A binder at this site had to cover exposed nonpolar side chains while accommodating the charges and backbone groups scattered among them, across helices, strands and loops. The target was a bacterial winged helix-turn-helix transcriptional regulator, and the binder a helical miniprotein of 76 residues. All structures and binding outcomes here were computed, and none were measured.

Target sequence: MEQVCERIHARQLLNLLYRKPIVTASEVVEALDVSTPTANALIKDLLRLGILIELTGLQRGRLYSFDRYLRLFVS

Starting binder: MLKKEVAELKNEIDSLEKRPPTLEEIKEATRKLFSYRERARRLAKKDPEYRELYFEVLDAMNKLNGVLVEHLERNQ

Structure prediction before any mutation:
């Protein structure tokens, strides 16, 4: 059941990203109704896969972008 | 120069927030933002002064992302 929940959350995150290609971790928490650690783990997985990139650094909140989709969107 | 281009694009995005934009207007703004983001990223690597410009481009991308979301909701 844990693997099924992880696959459900990953699909939910991808569905969110097609509607809202740039997100914060708190937006993932709210949209998917998951804990902060779960949202961060999902984001880290997509960062590792190259699906998301982190747009921010220092003083700003972190933004995560589905750049591959945005590039297709503008093509 | 890039600072002026970014400022002008931010004003354009503000305008897009105030009236229903066409999808093509959103696409063109997104294309500009990809170009400006790469140019600003390269400048910021060489000169820390350009870090704020890079953040301004990222903020503009997030604003435009909001315009896109509203457009999709309005047009289903």
């Amino acid at each position: 059941m844990e693997q099924v929940c992880e696959r459900i959350h990953a699909r939910q995150l991808l569905n969110l990203l097609y509607r809202k290609p740039i997100v914060t971790a708190s937006e993932v928490v709210e949209a998917l109704d998951v804990s902060t650690p779960t949202a961060n783990a999902l984001i880290k997985d997509l960062l590792r896969l190259g699906i998301l990139i982190e747009l921010t650094g220092l003083q700003r909140g972190r933004l995560y972008s589905f750049d591959r989709y945005l590039r297709l969107f503008v093509s | 120069m890039l600072k002026k281009e970014v400022a002008e694009l931010k004003n354009e995005i503000d305008s897009l927030e105030k009236r229903p934009p066409t999808l093509e207007e959103i696409k063109e703004a997104t294309r500009k933002l990809f170009s400006y983001r790469e140019r600003a990223r390269r400048l910021a690597k060489k000169d820390p002064e350009y870090r704020e410009l890079y953040f301004e481009v990222l903020d503009a991308m997030n604003k435009l992302n909001g315009v896109l979301v509203e457009h999709l909701e309005r047009n289903q």

The binder presented its second and third helices. On helix 2, L23, I26, K27, T30 and R31 gathered around target F73 and V74, F34 lay against target D67, L70 and R71, and R37 formed a salt bridge with target D67. Helix 3 ran from the target's T56–R60 loop to its K20–I22 loop. Each variant was made from the best design so far, the working design, and compared with it.

In the model, T30F appeared to leave the binder far better at binding the target. The threonine on helix 2 had touched only target V74, whereas the phenylalanine also reached target L70, and binder L72 picked up target R19. The larger ring probably buried nonpolar surface that a short, partly polar side chain could not cover. T30F entered the working design.

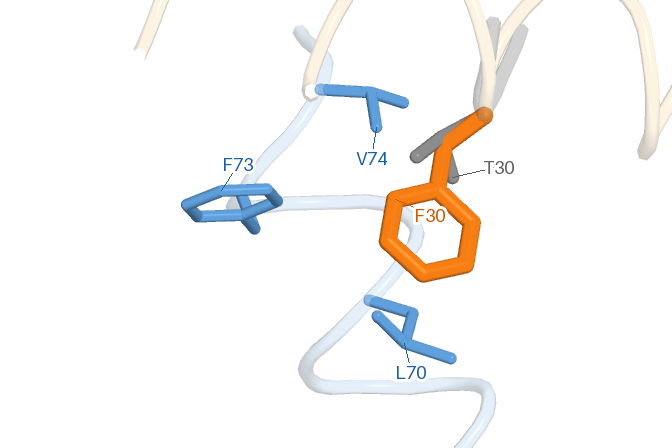
T30F beside target L70, F73 and V74, with the old side chain gray, the new one orange and target residues blue. Only one of the repeated predictions is pictured each time, with dashes for its possible hydrogen bonds; some don't hold up in repeat predictions, and the text doesn't count them.

Against that design, R31Y+L68V was predicted to be much the weaker binder. R31 had hydrogen-bonded to the backbone of target V74, and L68, on helix 3, had rested against target P21 and F73. The variant could not be placed reliably on the target, so its contacts offered no explanation, and the effects of the two swaps could not be separated. Neither was kept.

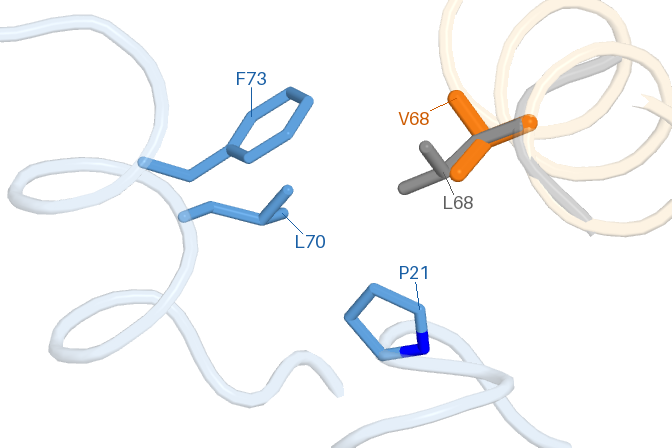
L68V near target P21, L70 and F73, with the variant laid onto the earlier design's pose.

With L58I+E70K, both on helix 3, the binder was expected to bind more strongly. I58 kept the leucine's contact with target L55 but lost target T56, while position 70 made no lasting contact as either glutamate or lysine. The contacts did not explain the gain, and neither swap could be credited alone. Both were carried forward.

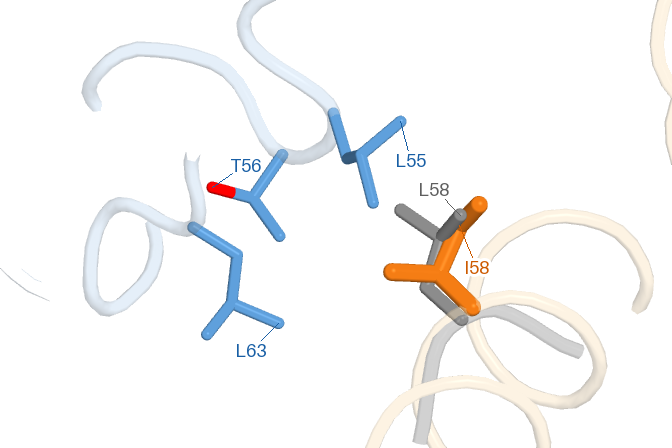
L58I beside target L55, T56 and L63.

Given E52S+L68I, the model expected sharply diminished binding. Position 52 had no steady partner before or after, and I68 still met target P21 and F73, but the binder sat in a different pose. Isoleucine branches close to the backbone and may have fitted awkwardly, or serine may have weakened helix 3. The pair was dropped.

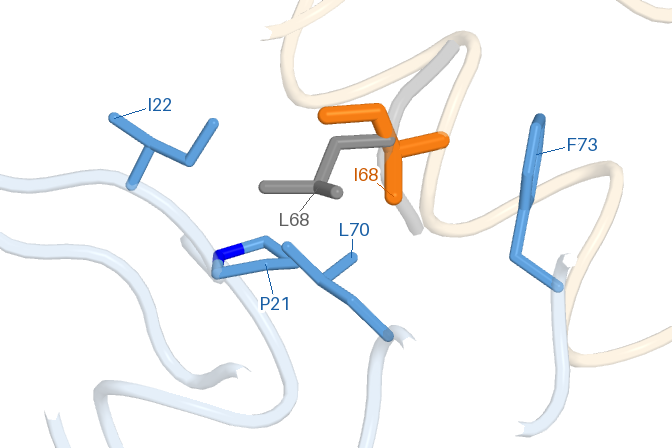
L68I near target P21, I22, L70 and F73, with the old binder laid onto the new pose.

What F30Y did to predicted binding was reduce it greatly. The phenylalanine had lain against target L70 and V74, and with tyrosine no dependable pose emerged. The only difference was a hydroxyl, which suggested that this nonpolar patch could not accommodate the extra atom or repay it for the water it would shed. F30 stayed.

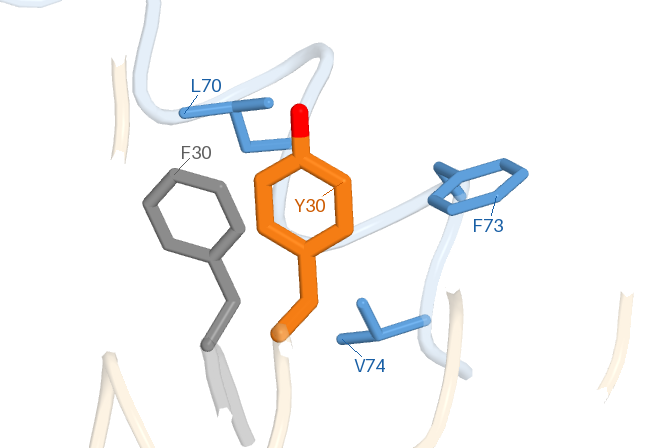
F30Y with target L70, F73 and V74.

L68V, now on its own, appeared to leave the modelled binder far worse at binding. Leucine had reached target P21 and F73, while valine held no steady contact. Lost reach could not be the common explanation at this position, since isoleucine had kept both partners. Both replacements were β-branched, however, a shape that helices tend to disfavor. The working design was unchanged.

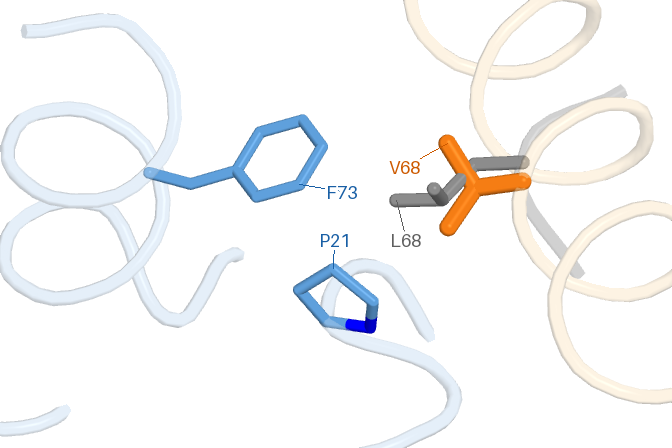
L68V beside target P21 and F73.

Versus the working design, F34A was computed to be much the weaker binder. The ring on helix 2 had spanned target D67, L70, R71 and V74, and alanine held none of them. Binder R37 also lost its salt bridge to target D67. New contacts from binder F30 to target F73 and from binder M61 to target I22 apparently could not replace that broad coverage, and F34 was retained.

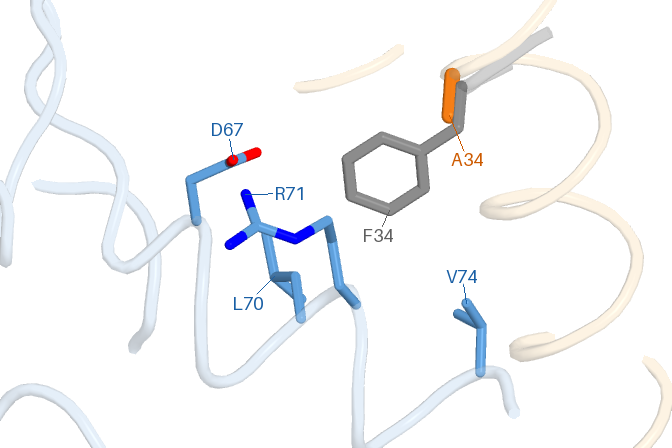
F34A facing target D67, L70, R71 and V74.

Edited by F55L, the binder was predicted to bind about as strongly as before. Either side chain at this helix 3 position lay against target T56, so an aromatic ring seemed unnecessary for that loop contact in this pose. The swap was not adopted.

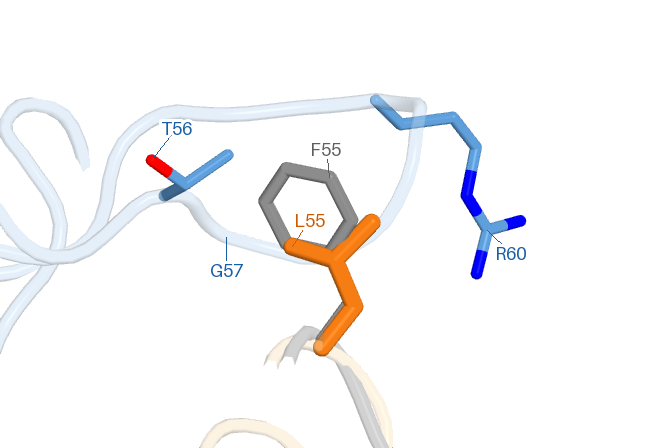
F55L near target T56, G57 and R60.

Given F34K+L72M, the model expected greatly diminished binding. F34 had covered the target helix around L70, and binder L72 had touched target R19, but the variant found no reliable placement. A flexible, charged lysine would plausibly suit neither the nonpolar surface nor the neighboring target R71, though the methionine's share was unknown. Both swaps were discarded.

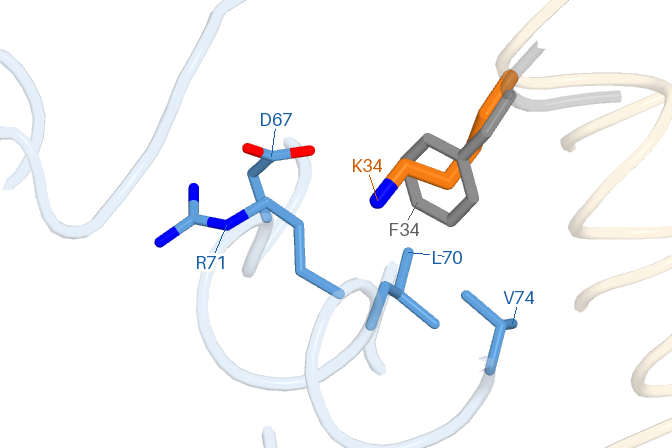
F34K with target D67, L70, R71 and V74.

The effect of L23M+L68G on predicted binding was to improve it. Both leucines had lain against target F73, with L68 also on target P21, yet their replacements only grazed F73. The binder shifted: F30 moved from target V74 to F73, R37 gained target L55, and R41 reached target T56. Meanwhile binder K27 left target F73, and R31 lost its hydrogen bond to the backbone of target V74.

Glycine usually costs a helix stability, but removing a side chain may have let the helices settle differently, which valine and isoleucine might have obstructed. That remained an inference, because L23M came with it. Both swaps joined the working design.

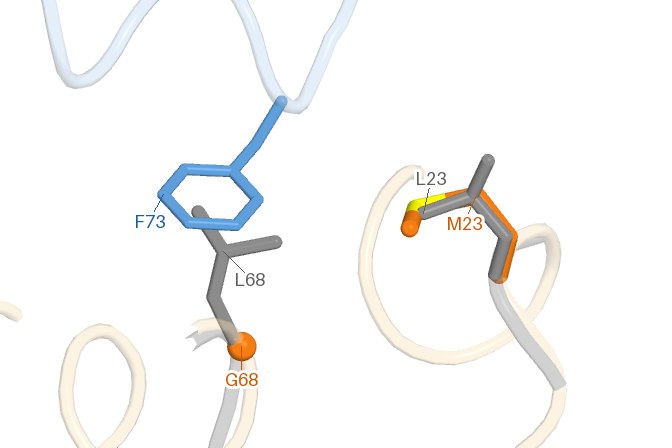
L23M+L68G around target F73, with the old binder laid onto the new pose.

In the model, F34R+R51P appeared to leave the binder far worse at binding. F34 had been covering target L70, R71 and V74, whereas arginine only brushed the last two, and binder R37 lost its salt bridge. R51 had lain along target L58 and hydrogen-bonded to target Q59; proline scarcely reached L58 and may also have distorted helix 3. Either swap could have done the damage, and neither was kept.

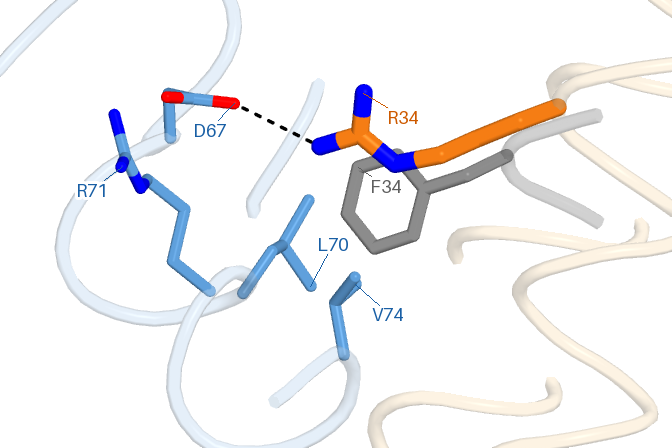
F34R beside target D67, L70, R71 and V74.

Compared with the working design, F34L was predicted to be a far weaker binder. Leucine kept target R71 and V74 but missed target L70. Binder K27, A44 and N65 also lost their contacts with target V74, L58 and L70, respectively. Being nonpolar was apparently not enough here, and the reach and flat face of the ring probably mattered. F34 remained.

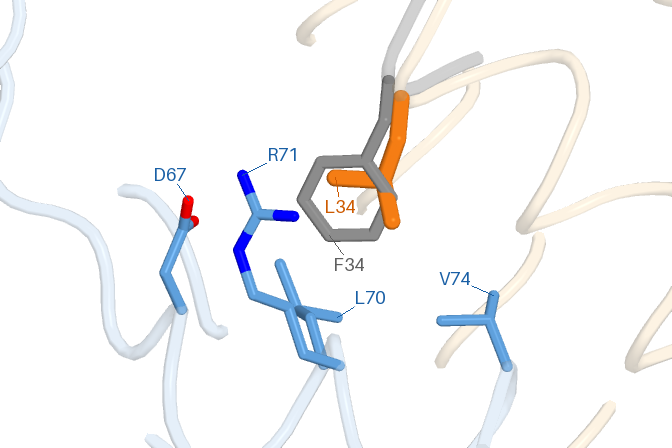
F34L facing target D67, L70, R71 and V74.

With N65F, the binder was expected to bind much less strongly. In the shifted pose, this helix 3 asparagine hydrogen-bonded to the backbone of target Y18 and R19, and to target Y69. Phenylalanine touched target Y18, P21, Y69, L70 and F73 but made none of those bonds. It probably covered polar groups without satisfying them, a cost that wider packing did not repay. N65 stayed.

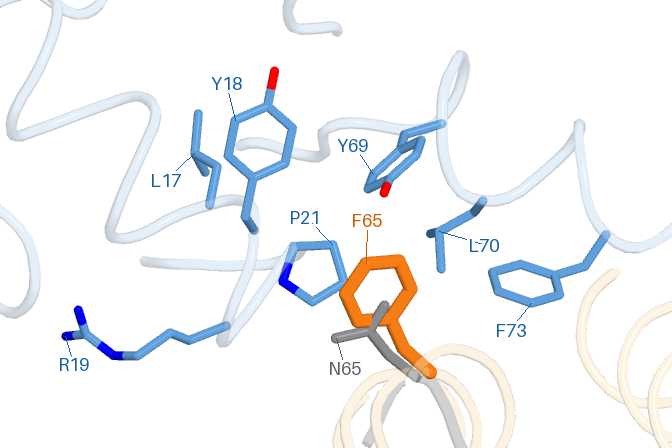
N65F among target L17, Y18, R19, P21, Y69, L70 and F73.

Given R37Y+N62F, the model expected severely diminished binding. R37 had paired with target D67 and leaned on target L55, while N62, on helix 3, had hydrogen-bonded to the backbone of target I22. No trustworthy pose remained. Trading two matched polar groups for bulky rings was a plausible cause, though the blame could not be divided. Both swaps were set aside.

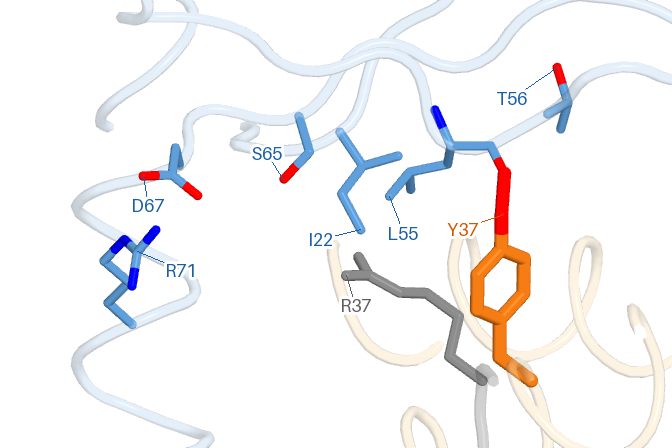
R37Y with target I22, L55, T56, S65, D67 and R71.

What N62E did to computed binding was reduce it steeply. Asparagine had contacted target K20 and I22, including the backbone hydrogen bond, whereas glutamate lay against target L63. The pose shifted, restoring older contacts near target V74 but pulling binder F30, R41 and A44 off target F73, T56 and L58. Longer, charged and unable to donate a hydrogen bond, glutamate probably could not hold the loop as the amide had. It was not kept.

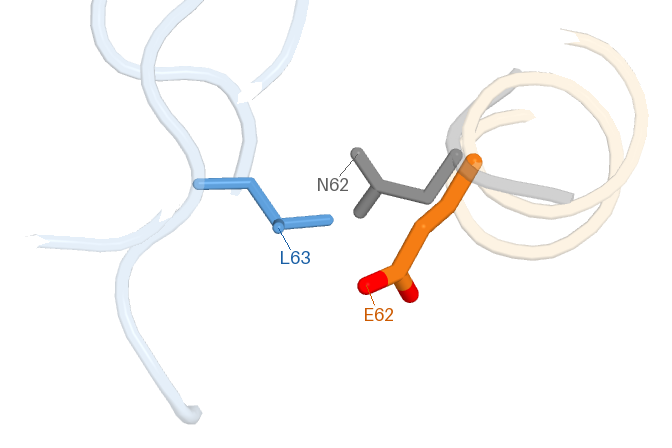
N62E beside target L63, with the old binder laid onto the new pose.

Y54H+N62H appeared to leave the modelled binder far worse at binding. Y54, on helix 3, had hydrogen-bonded to the backbone of target T56 and rested on target L58, while H54 found no steady partner. H62 touched target I22 and L63 and bonded to target E27, but lost the backbone bond to I22. The pose shifted much as with N62E, hinting that N62 helped set it, although Y54H may also have contributed. The working design stood.

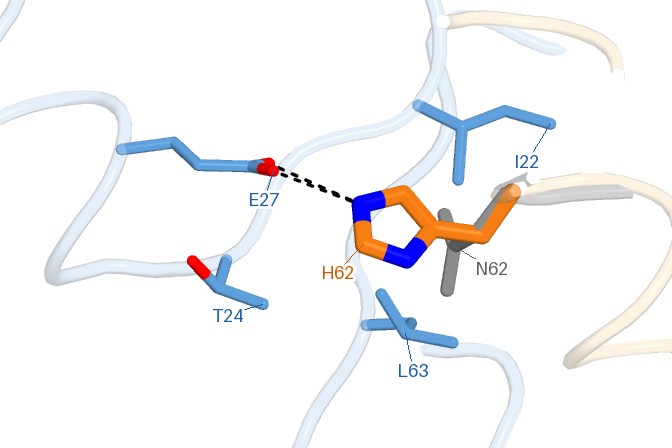
N62H near target I22, T24, E27 and L63, with the old binder laid onto the new pose.

Versus the working design, F34D+K45E was predicted to be much the weaker binder. Aspartate gave up the ring's hold on target L70 and R71 and only skimmed target V74, and the salt bridge from binder R37 to target D67 disappeared. K45, also on helix 2, had merely brushed target L58, and glutamate made no lasting contact. Given the single swaps at position 34, losing the ring was the likelier cause. Neither swap was retained.

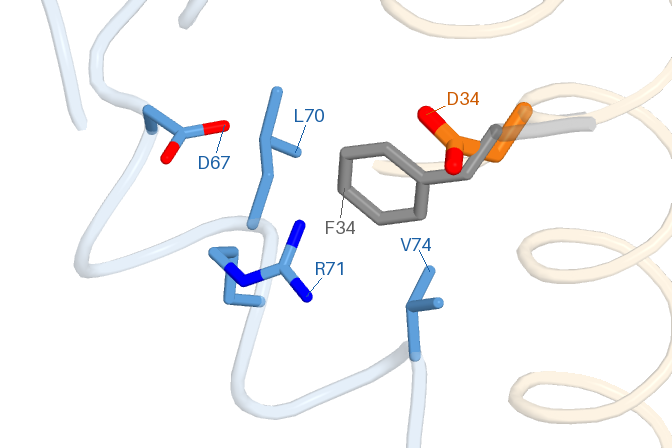
F34D with target D67, L70, R71 and V74.

The best design overall carried L23M+T30F+L58I+L68G+E70K. It was predicted to bind far better than the starting binder, with a confidently modelled interface.

Final binder: MLKKEVAELKNEIDSLEKRPPTMEEIKEAFRKLFSYRERARRLAKKDPEYRELYFEVIDAMNKLNGVGVKHLERNQ

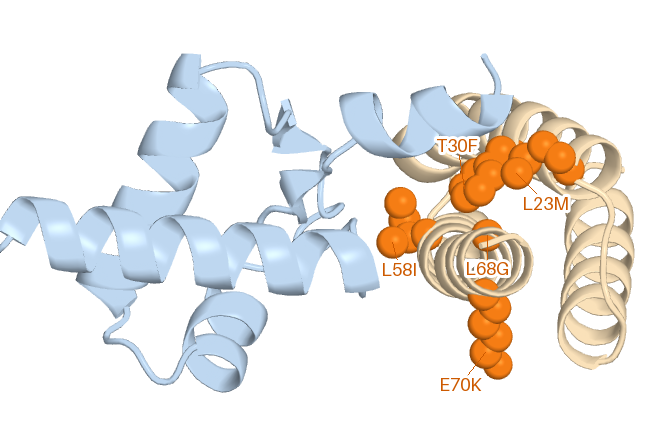
The whole final complex, with the target pale blue, the binder pale orange and side chains that differ from the start as orange spheres.

On helix 2, the predictions favored phenylalanines at binder positions 30 and 34, together covering target L70, R71, F73 and V74, with binder R37 paired to target D67 alongside. On helix 3 they favored small neutral amides, N62 and N65, hydrogen-bonded to the target backbone at I22 and at Y18 and R19. Binder R51, E52, Y54 and F55 engaged the target's T56–R60 loop, although R51, E52 and Y54, like R37, were never changed alone, and position 55 accepted leucine in an earlier pose. Glycine at 68 was favored in company with M23, as I58 was with K70.

The predictions argued against a tyrosine at binder position 30, a smaller, aliphatic or charged residue at 34, and β-branching at 68, most clearly valine. They also argued against bulkier or charged replacements for N62 and a ring at 65, where matching the target's backbone seemed to matter more than covering more of its surface.